# Fitting a helical minibinder to a Rhizobium DNA-binding protein

The surface covered by the binder was a set of β-strands and their connecting loops, with hydrophobic side chains flanked by charged ones. It belonged to a sigma factor-like helix-turn-helix DNA-binding protein from Rhizobium radiobacter.

Target sequence: MSLGEVIQFRDGSYDVRAIVDNRYVIRLRNRKTGTETYEIWTSEQRDEFDRNQSRTIDVEDRACQIYERHLGKETYANLGREYGISKERVRQICVRQARKAKAAKG

Starting binder, 71 residues: ERRRRLRERLIESFFERVENFIENMNEFLKEALRRSGGGRLSKEDRREYERFREEMEAEIDRDLEEIRRLA

Structure prediction before any mutation:
Amino acid sequence: MSLGEVIQFRDGSYDVRAIVDNRYVIRLRNRKTGTETYEIWTSEQRDEFDRNQSRTIDVEDRACQIYERHLGKETYANLGREYGISKERVRQICVRQARKAKAAKG
Amino acid sequence: ERRRRLRERLIESFFERVENFIENMNEFLKEALRRSGGGRLSKEDRREYERFREEMEAEIDRDLEEIRRLA
Repeated sequence: MSLGEVIQFRDGSYDVRAIVDNRYVIRLRNRKTGTETYEIWTSEQRDEFDRNQSRTIDVEDRACQIYERHLGKETYANLGREYGISKERVRQICVRQARKAKAAKG
Repeated sequence: ERRRRLRERLIESFFERVENFIENMNEFLKEALRRSGGGRLSKEDRREYERFREEMEAEIDRDLEEIRRLA
């Protein structure tokens, strides 16, 4: 992982301000407030943070994929079968994603 | 070997200073967020927070430069 790379996650982003031995000075930006805060992490804490945020991002990426494919005319039933969820859950995901798309346009 | 021990002392001092900065900045930010209701900071609070941050960033740069010289 290189210095200066900004890593995105659901609630914000972080970058590594400094690496000294196995400790990191982390600069976190909160997306809601736009403020930057700092933390000191071990490499293990950084790995755990990235792992947890990758799971969150994977869930949102799946929701976006489902929505885009539905806009491309795939049925809720087909998507539910492929992603291992009920077609009603697919519909709920698409409604939520449509709301997010409308808000972002705004 | 002696150079290694000096470097280790500078690293410990560096993280101690950074931790102190973090505590002070977090305390200020906590109060500023109360004033803003959890959203964007007021213009005055944002300026003051950025002044704290800039001071910390300058200290980090100086400390890292010194630690690098002893590598």

The binder's first helix lay along target Val20, Val25, Ile40 and Tyr38, reaching as far as Thr33 and Thr35. After a loop, its second helix ran back past target Glu36, Tyr38, Arg27 and Arg17. Each step mutated the parent, meaning the best design up to that point. All structures and binding effects here are computed, not measured, and may be mistaken.

## Step 1: I22V and E57D

Shortening one side chain in each helix, with I22V and E57D, was predicted to make binding far worse. Binder Ile22 had rested on target Tyr38, Glu39 and Ile40, while Glu57 had formed salt bridges with target Arg17 and Arg27 and a hydrogen bond with Tyr38. The variant could not be placed reliably, so its contacts were unknown.

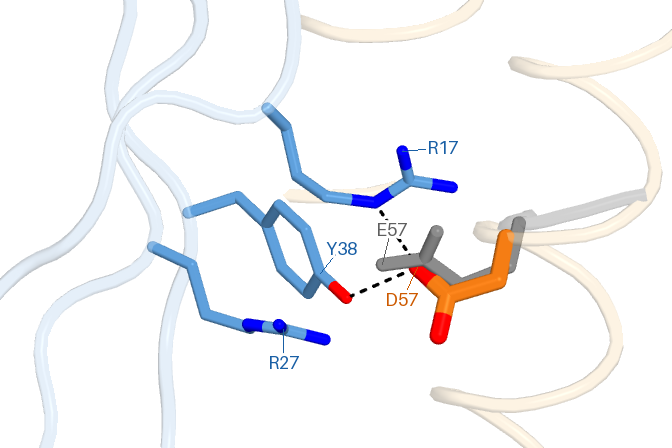
E57D near target Arg17, Arg27 and Tyr38, with the old side chain gray, the new one orange and target residues blue. Dashes in these pictures mark polar contacts in a single prediction; the text goes by what most predictions agree on, which may be fewer bonds.

## Step 2: F15L, V18A and E19P

With F15L, V18A and E19P in the first helix, the design was predicted to bind far worse. The original residues had together covered target Val20, Arg23, Val25 and Ile40. No trustworthy complex emerged. Smaller side chains may have left this patch poorly covered, and proline, which lacks a backbone NH, may have distorted the helix.

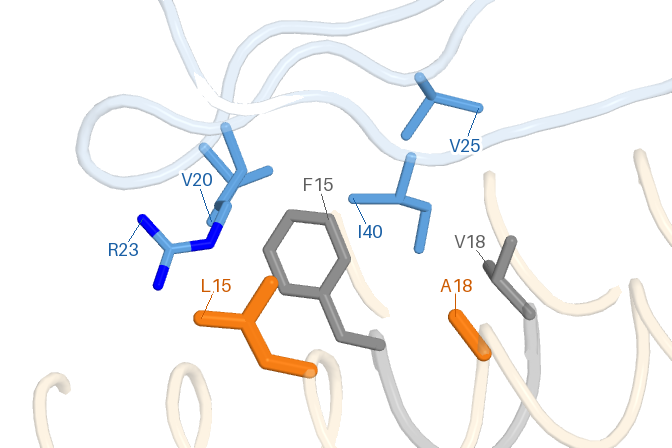
F15L and V18A with target Val20, Arg23, Val25 and Ile40.

## Step 3: I22N, Y49I and E57Q

I22N, Y49I and E57Q also gave far worse predicted binding, and the binder's placement was uncertain. The mutations made a hydrophobic first-helix position polar, replaced the second-helix tyrosine that hydrogen-bonded to the backbone of target Glu36, and removed the charge facing target Arg17 and Arg27. Any of these could have contributed.

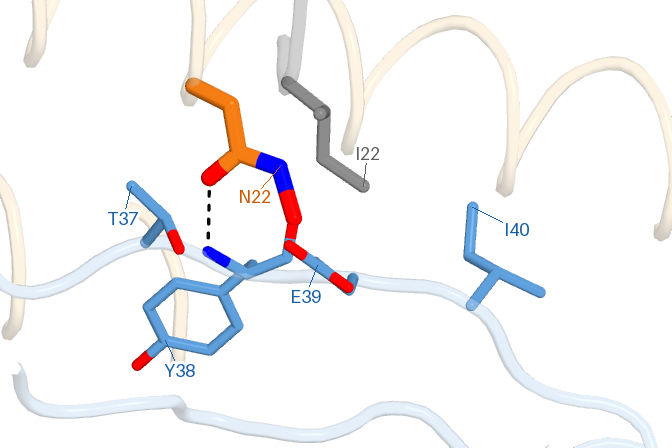
I22N beside target Thr37, Tyr38, Glu39 and Ile40.

## Step 4: L33I and Y49W

The variant carrying L33I and Y49W was predicted to bind worse. Late in the first helix, binder Ile33 lost leucine's contact with target Thr33. Binder Trp49 kept the hydrogen bond to the target Glu36 backbone and also reached Thr35, but binder Arg53 stopped hydrogen-bonding to target Tyr38. The larger ring apparently did not make up for these losses.

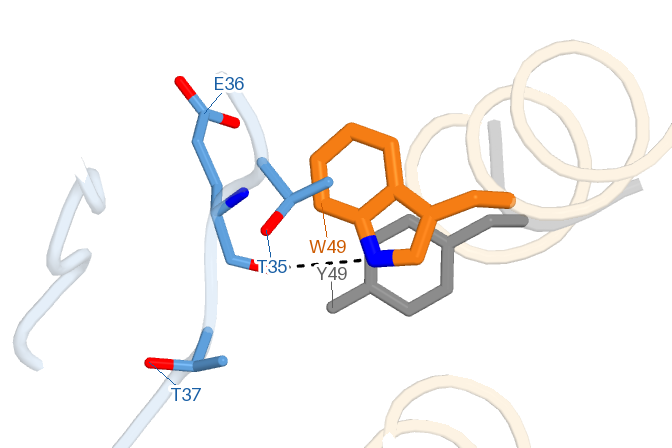
Y49W with target Thr35, Glu36 and Thr37.

## Step 5: I11V and L29N

I11V and L29N, both in the first helix, were predicted to improve binding and were carried forward. Binder Val11 still touched target Val20. Asn29 retained leucine's contact with target Thr35 and added a hydrogen bond to the Glu36 backbone, a plausible benefit because an amide can pair with an exposed strand edge. Binder Phe21, Met25 and Leu33 gained packing, although Tyr49 and Arg53 gave up hydrogen bonds.

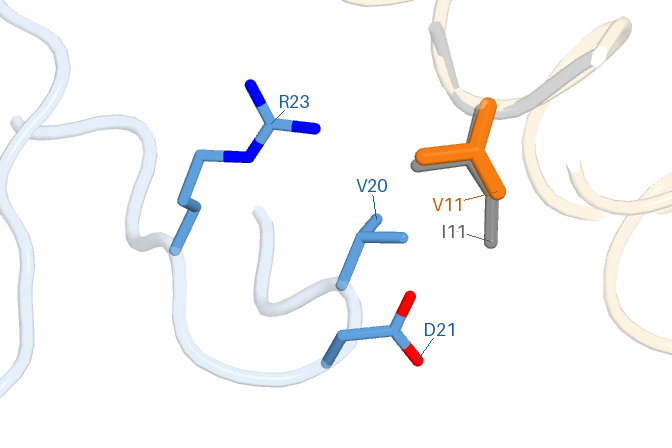
I11V near target Val20, Asp21 and Arg23.

## Step 6: R2P, V18L and M25L

Adding R2P, V18L and M25L to the first helix produced a new parent, predicted to bind better. Binder position 2 remained off the interface. Leu18 covered target Val25 and Ile40, and Leu25 covered target Thr37 and Tyr38, as their predecessors had. These unchanged partners left the gain unexplained, though leucine favors helices more than valine does and is less flexible than methionine.

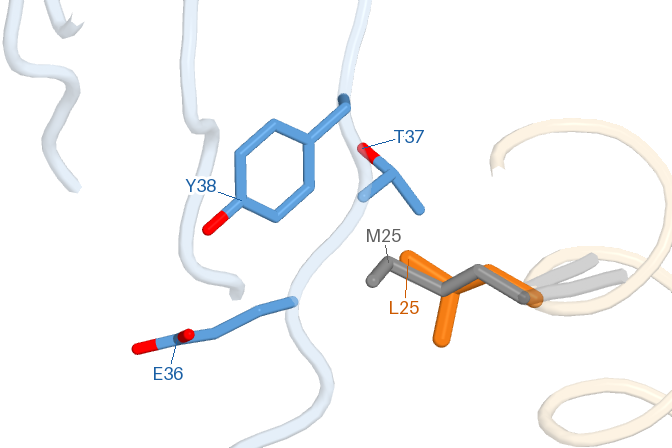
M25L with target Glu36, Thr37 and Tyr38.

## Step 7: E19D, F21S and E57D

Predicted binding was worse with E19D, F21S and E57D. Binder position 19 only grazed target Ile40 either way, and Asp57 still engaged target Arg17 and Tyr38 while also pairing with Arg27. Ser21, however, lost phenylalanine's contact with target Tyr38, and binder Leu25, Asn29 and Leu33 shed contacts too. Loosened packing along the first helix seemed the likelier cause.

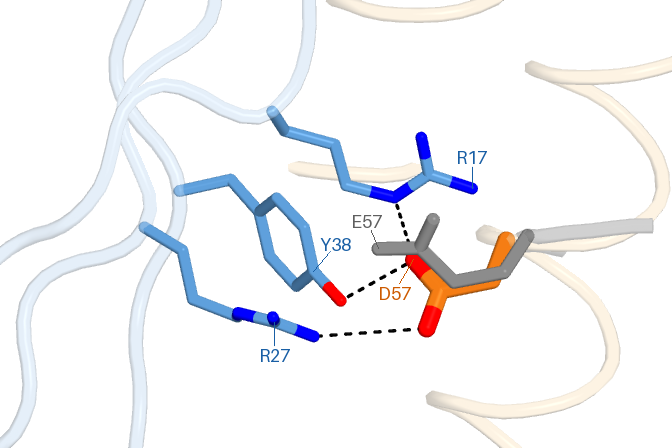
E57D with target Arg17, Arg27 and Tyr38.

## Step 8: N26D and L41V

N26D in the first helix and L41V in the loop left predicted binding about the same, and the parent was kept. Binder position 26 merely brushed target Thr37 in both forms. Val41 preserved the packing on target Thr35 and the backbone hydrogen bond with Thr33, which does not call for a particular side chain.

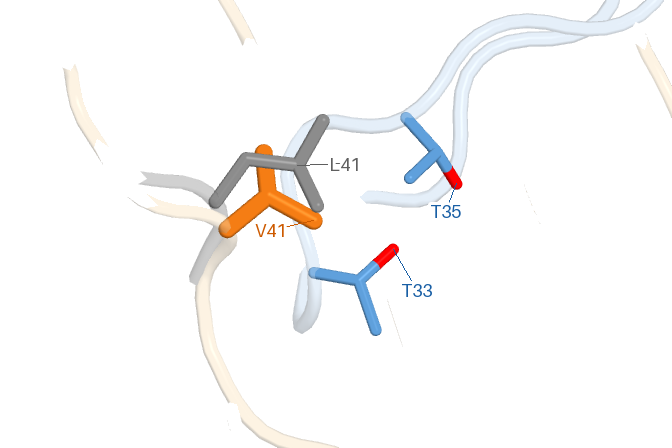
L41V beside target Thr33 and Thr35.

## Step 9: G39L and Y49T

G39L and Y49T made little difference to predicted binding and were not retained. In the binder's loop, Leu39 only skimmed target Lys32 and Thr33. Thr49 still lay against target Glu36 but lacked tyrosine's hydrogen bond, suggesting that neither this bond nor the ring was essential.

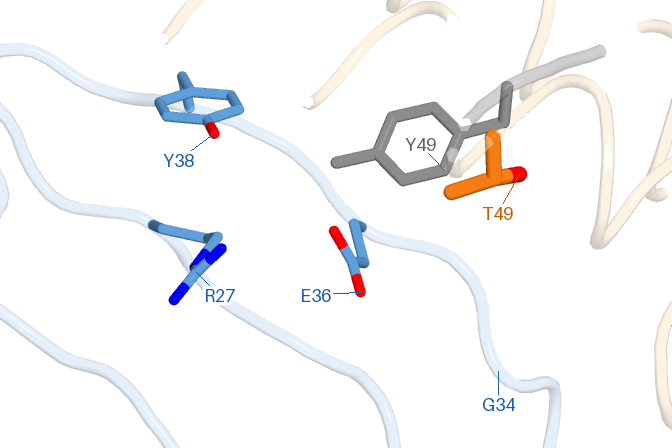
Y49T with target Arg27, Gly34, Glu36 and Tyr38.

## Step 10: L18R and I22F

Mid-helix mutations L18R and I22F were predicted to worsen binding. Binder Arg18 left target Val25 and hardly reached Ile40, consistent with a charged side chain suiting that hydrophobic patch poorly. Phe22 spread across target Val25, Tyr38, Glu39 and Ile40, but binder Phe21 and Leu25 lost packing. Wider contact at one position did not ensure a better fit overall.

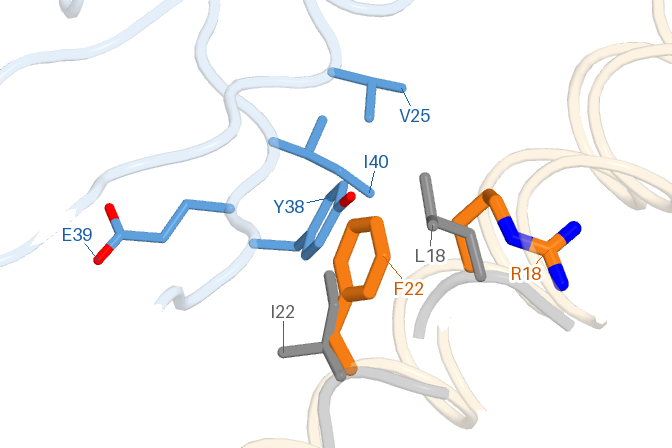
I22F and L18R with target Val25, Tyr38, Glu39 and Ile40.

## Step 11: L25R and E57Y

L25R and E57Y gave a design predicted to bind far worse, and the binder shifted on the target. Binder Arg25 traded packing for hydrogen bonds to target Thr37 and the Tyr38 backbone, plus a salt bridge with Glu39. Tyr57 lay on target Glu36, Thr37 and Tyr38, abandoning Arg17. Binder Phe21 and Ile22 came off target Tyr38, so the new contacts seemed to cost the established fit.

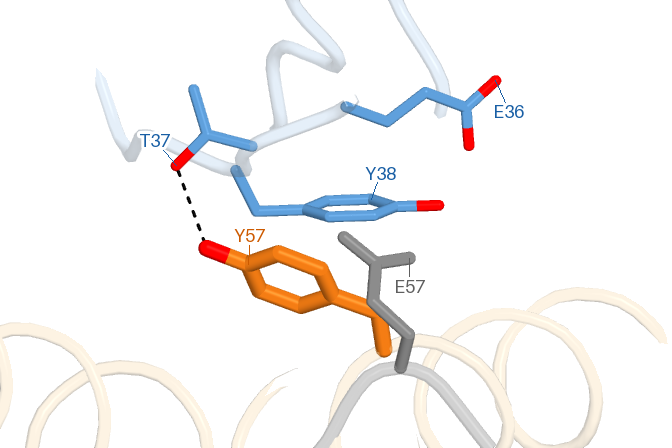
E57Y near target Glu36, Thr37 and Tyr38, with the old binder laid onto the new pose.

## Step 12: L33A and E57N

The pair L33A and E57N was predicted to bind worse than the parent. Binder Ala33 no longer reached target Thr33 or Thr35. Asn57 kept the hydrogen bond to target Tyr38 but, being neutral, could not form the salt bridge with Arg17. Both the lost packing and the lost charge may have mattered.

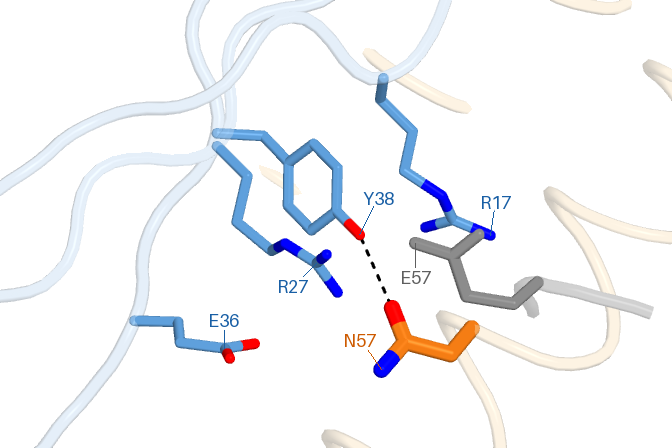
E57N with target Arg17, Arg27, Glu36 and Tyr38.

## Step 13: F15L and I22L

Two leucine substitutions in the first helix, F15L and I22L, made predicted binding far worse. Binder Leu15 held target Ile40 but lost Val20 and Arg23, while Leu22 held target Tyr38 but lost Ile40. Both positions stayed hydrophobic, which suggested that shape mattered too: leucine has neither phenylalanine's broad ring nor isoleucine's branch near the backbone.

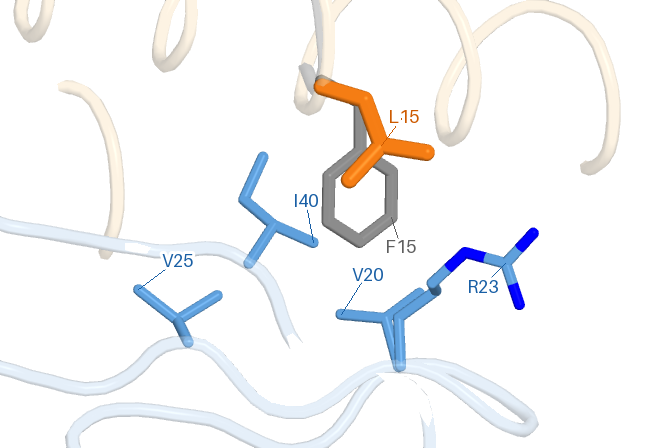
F15L with target Val20, Arg23, Val25 and Ile40.

## Step 14: N26K and M56I

With N26K and M56I, the design was predicted to bind better and became the parent. Binder Lys26 made no lasting target contact, and Ile56, in the second helix, took over methionine's place against target Tyr38. Elsewhere, binder Phe15, Glu19 and Ile22 gained contact with target Val25, Ile40 and Glu39, respectively, while Leu25 left Tyr38. The first helix may have settled more closely, but neither mutation could be credited alone.

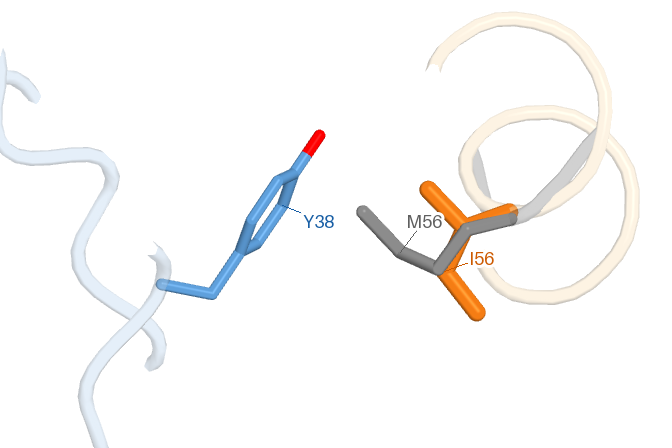
M56I beside target Tyr38, with the old binder laid onto the new pose.

## Step 15: E31R and R53V

Binding was predicted to be worse after E31R and R53V. Binder position 31, in the first helix, was off the interface before and after. In the second helix, Arg53 had formed a salt bridge with target Glu36 despite lying near the like-charged Arg27 and Arg81. Val53 lost that bridge and made only glancing contact with target Arg27 and Tyr38.

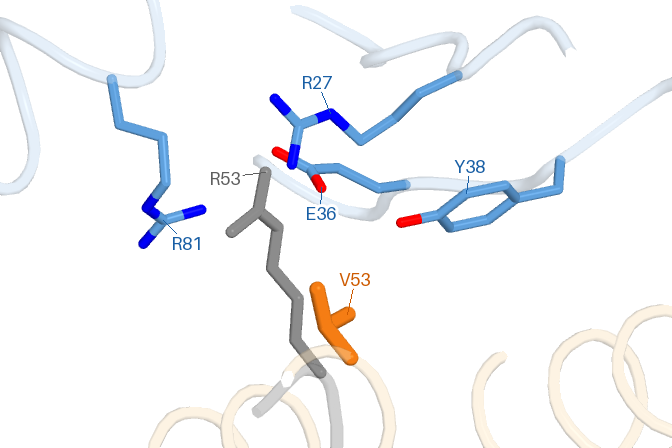
R53V with target Arg27, Glu36, Tyr38 and Arg81.

## Step 16: R53V and A58R

Pairing R53V with A58R was likewise predicted to worsen binding. Binder position 58 had no consistent target contact in either form. Val53 now rested on target Tyr38, but binder Ile56 came off that ring. Both Val53 variants thus fared worse with different partners outside the interface, suggesting that arginine's salt bridge to target Glu36 outweighed the nearby repulsion.

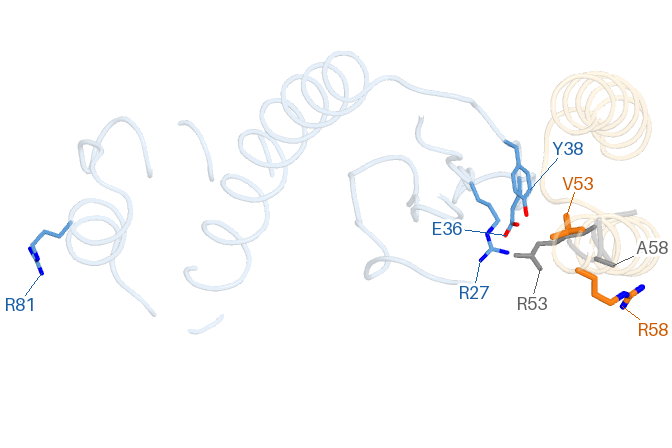
R53V and A58R, shown with target Arg27, Glu36, Tyr38 and Arg81.

## Step 17: V11A, E12L and L41A

V11A, E12L and L41A led to far worse predicted binding. Early in the first helix, binder Ala11 scarcely touched target Val20, and Leu12 lost glutamate's salt bridge with target Arg23. In the loop, Ala41 lost both target Thr33 and Thr35. Since valine had preserved these contacts, some bulk at position 41 may have helped hold the backbone in place.

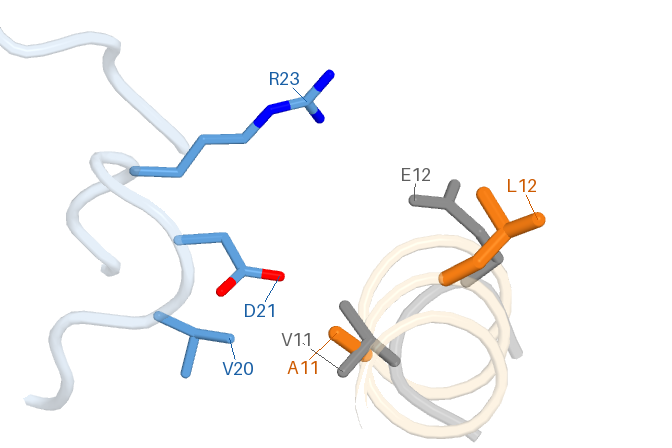
V11A and E12L with target Val20, Asp21 and Arg23.

## Step 18: R7L, R40T and Y49R

The combination R7L, R40T and Y49R was predicted to bind far worse. Binder Leu7 lost the salt bridge with target Asp21, and Thr40, in the loop, lost the hydrogen bond to the target Arg31 backbone. Arg49 left target Glu36 for the Gly34 backbone. Removing polar anchors at both ends of the interface probably contributed.

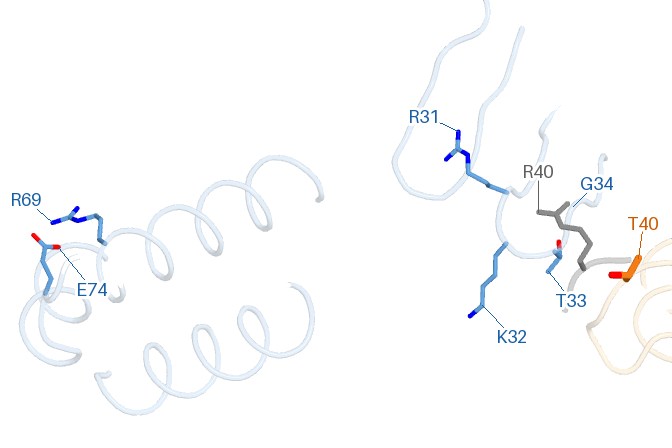
R40T with target Arg31, Lys32, Thr33, Gly34, Arg69 and Glu74.

## Step 19: F21W, I22D and D61M

F21W, I22D and D61M were predicted to make binding worse. Binder Trp21 did not keep phenylalanine's contact with target Tyr38. Asp22 touched that residue and hydrogen-bonded to its backbone but lost target Glu39 and Ile40. In the second helix, Met61 gave up the salt bridge with target Arg17. The new hydrogen bond appeared to be poor compensation.

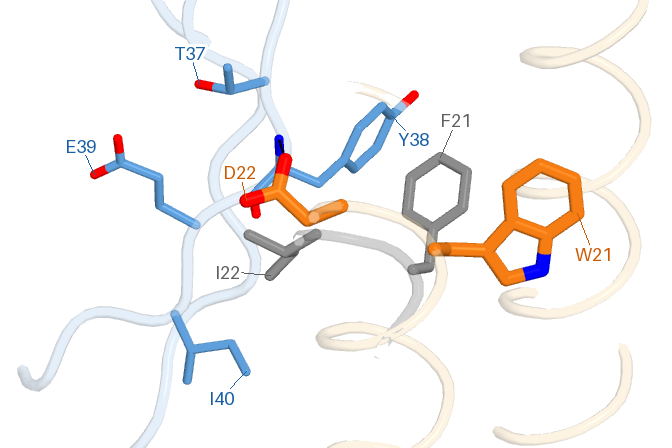
I22D and F21W with target Thr37, Tyr38, Glu39 and Ile40.

## The final design

The best design was the one from step 14, carrying R2P, I11V, V18L, M25L, N26K, L29N and M56I. It was predicted to bind far better than the starting design, with a confidently modelled interface.

Final sequence: EPRRRLRERLVESFFERLENFIENLKEFNKEALRRSGGGRLSKEDRREYERFREEIEAEIDRDLEEIRRLA

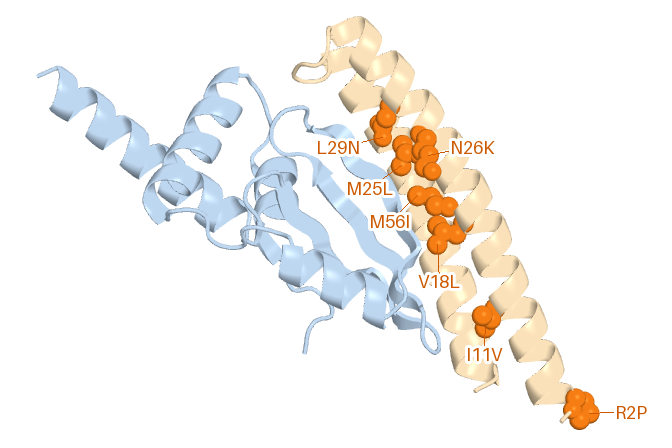
The final complex, with the target pale blue, the binder pale orange and side chains that differ from the start as orange spheres.

## What this target wants from a binder

The predictions favored a well-fitted hydrophobic stripe. Binder Val11, Phe14, Phe15 and Leu18 covered the patch formed by target Val20, Val25 and Ile40, while Phe21, Ile22 and Ile56 surrounded target Tyr38. Every variant that replaced Phe15, Phe21 or Ile22 was predicted to bind worse, though each carried other mutations too.

Along the strand and loop beyond, they favored binder Leu25 on target Thr37, an amide at position 29 for the target Glu36 backbone, and Leu33 with leucine or valine at 41 against target Thr33 and Thr35. Binder Arg40 reached the target Arg31 backbone, and position 49 tolerated threonine.

Around the rim, the predictions favored complementary charges: acidic binder residues at 57 and 61 for target Arg17, Glu12 for target Arg23, Arg7 for target Asp21, and Arg53 for target Glu36. They argued against charges within the hydrophobic stripe, trimming its side chains to alanine, proline in mid-helix, and exchanging salt bridges for neutral side chains.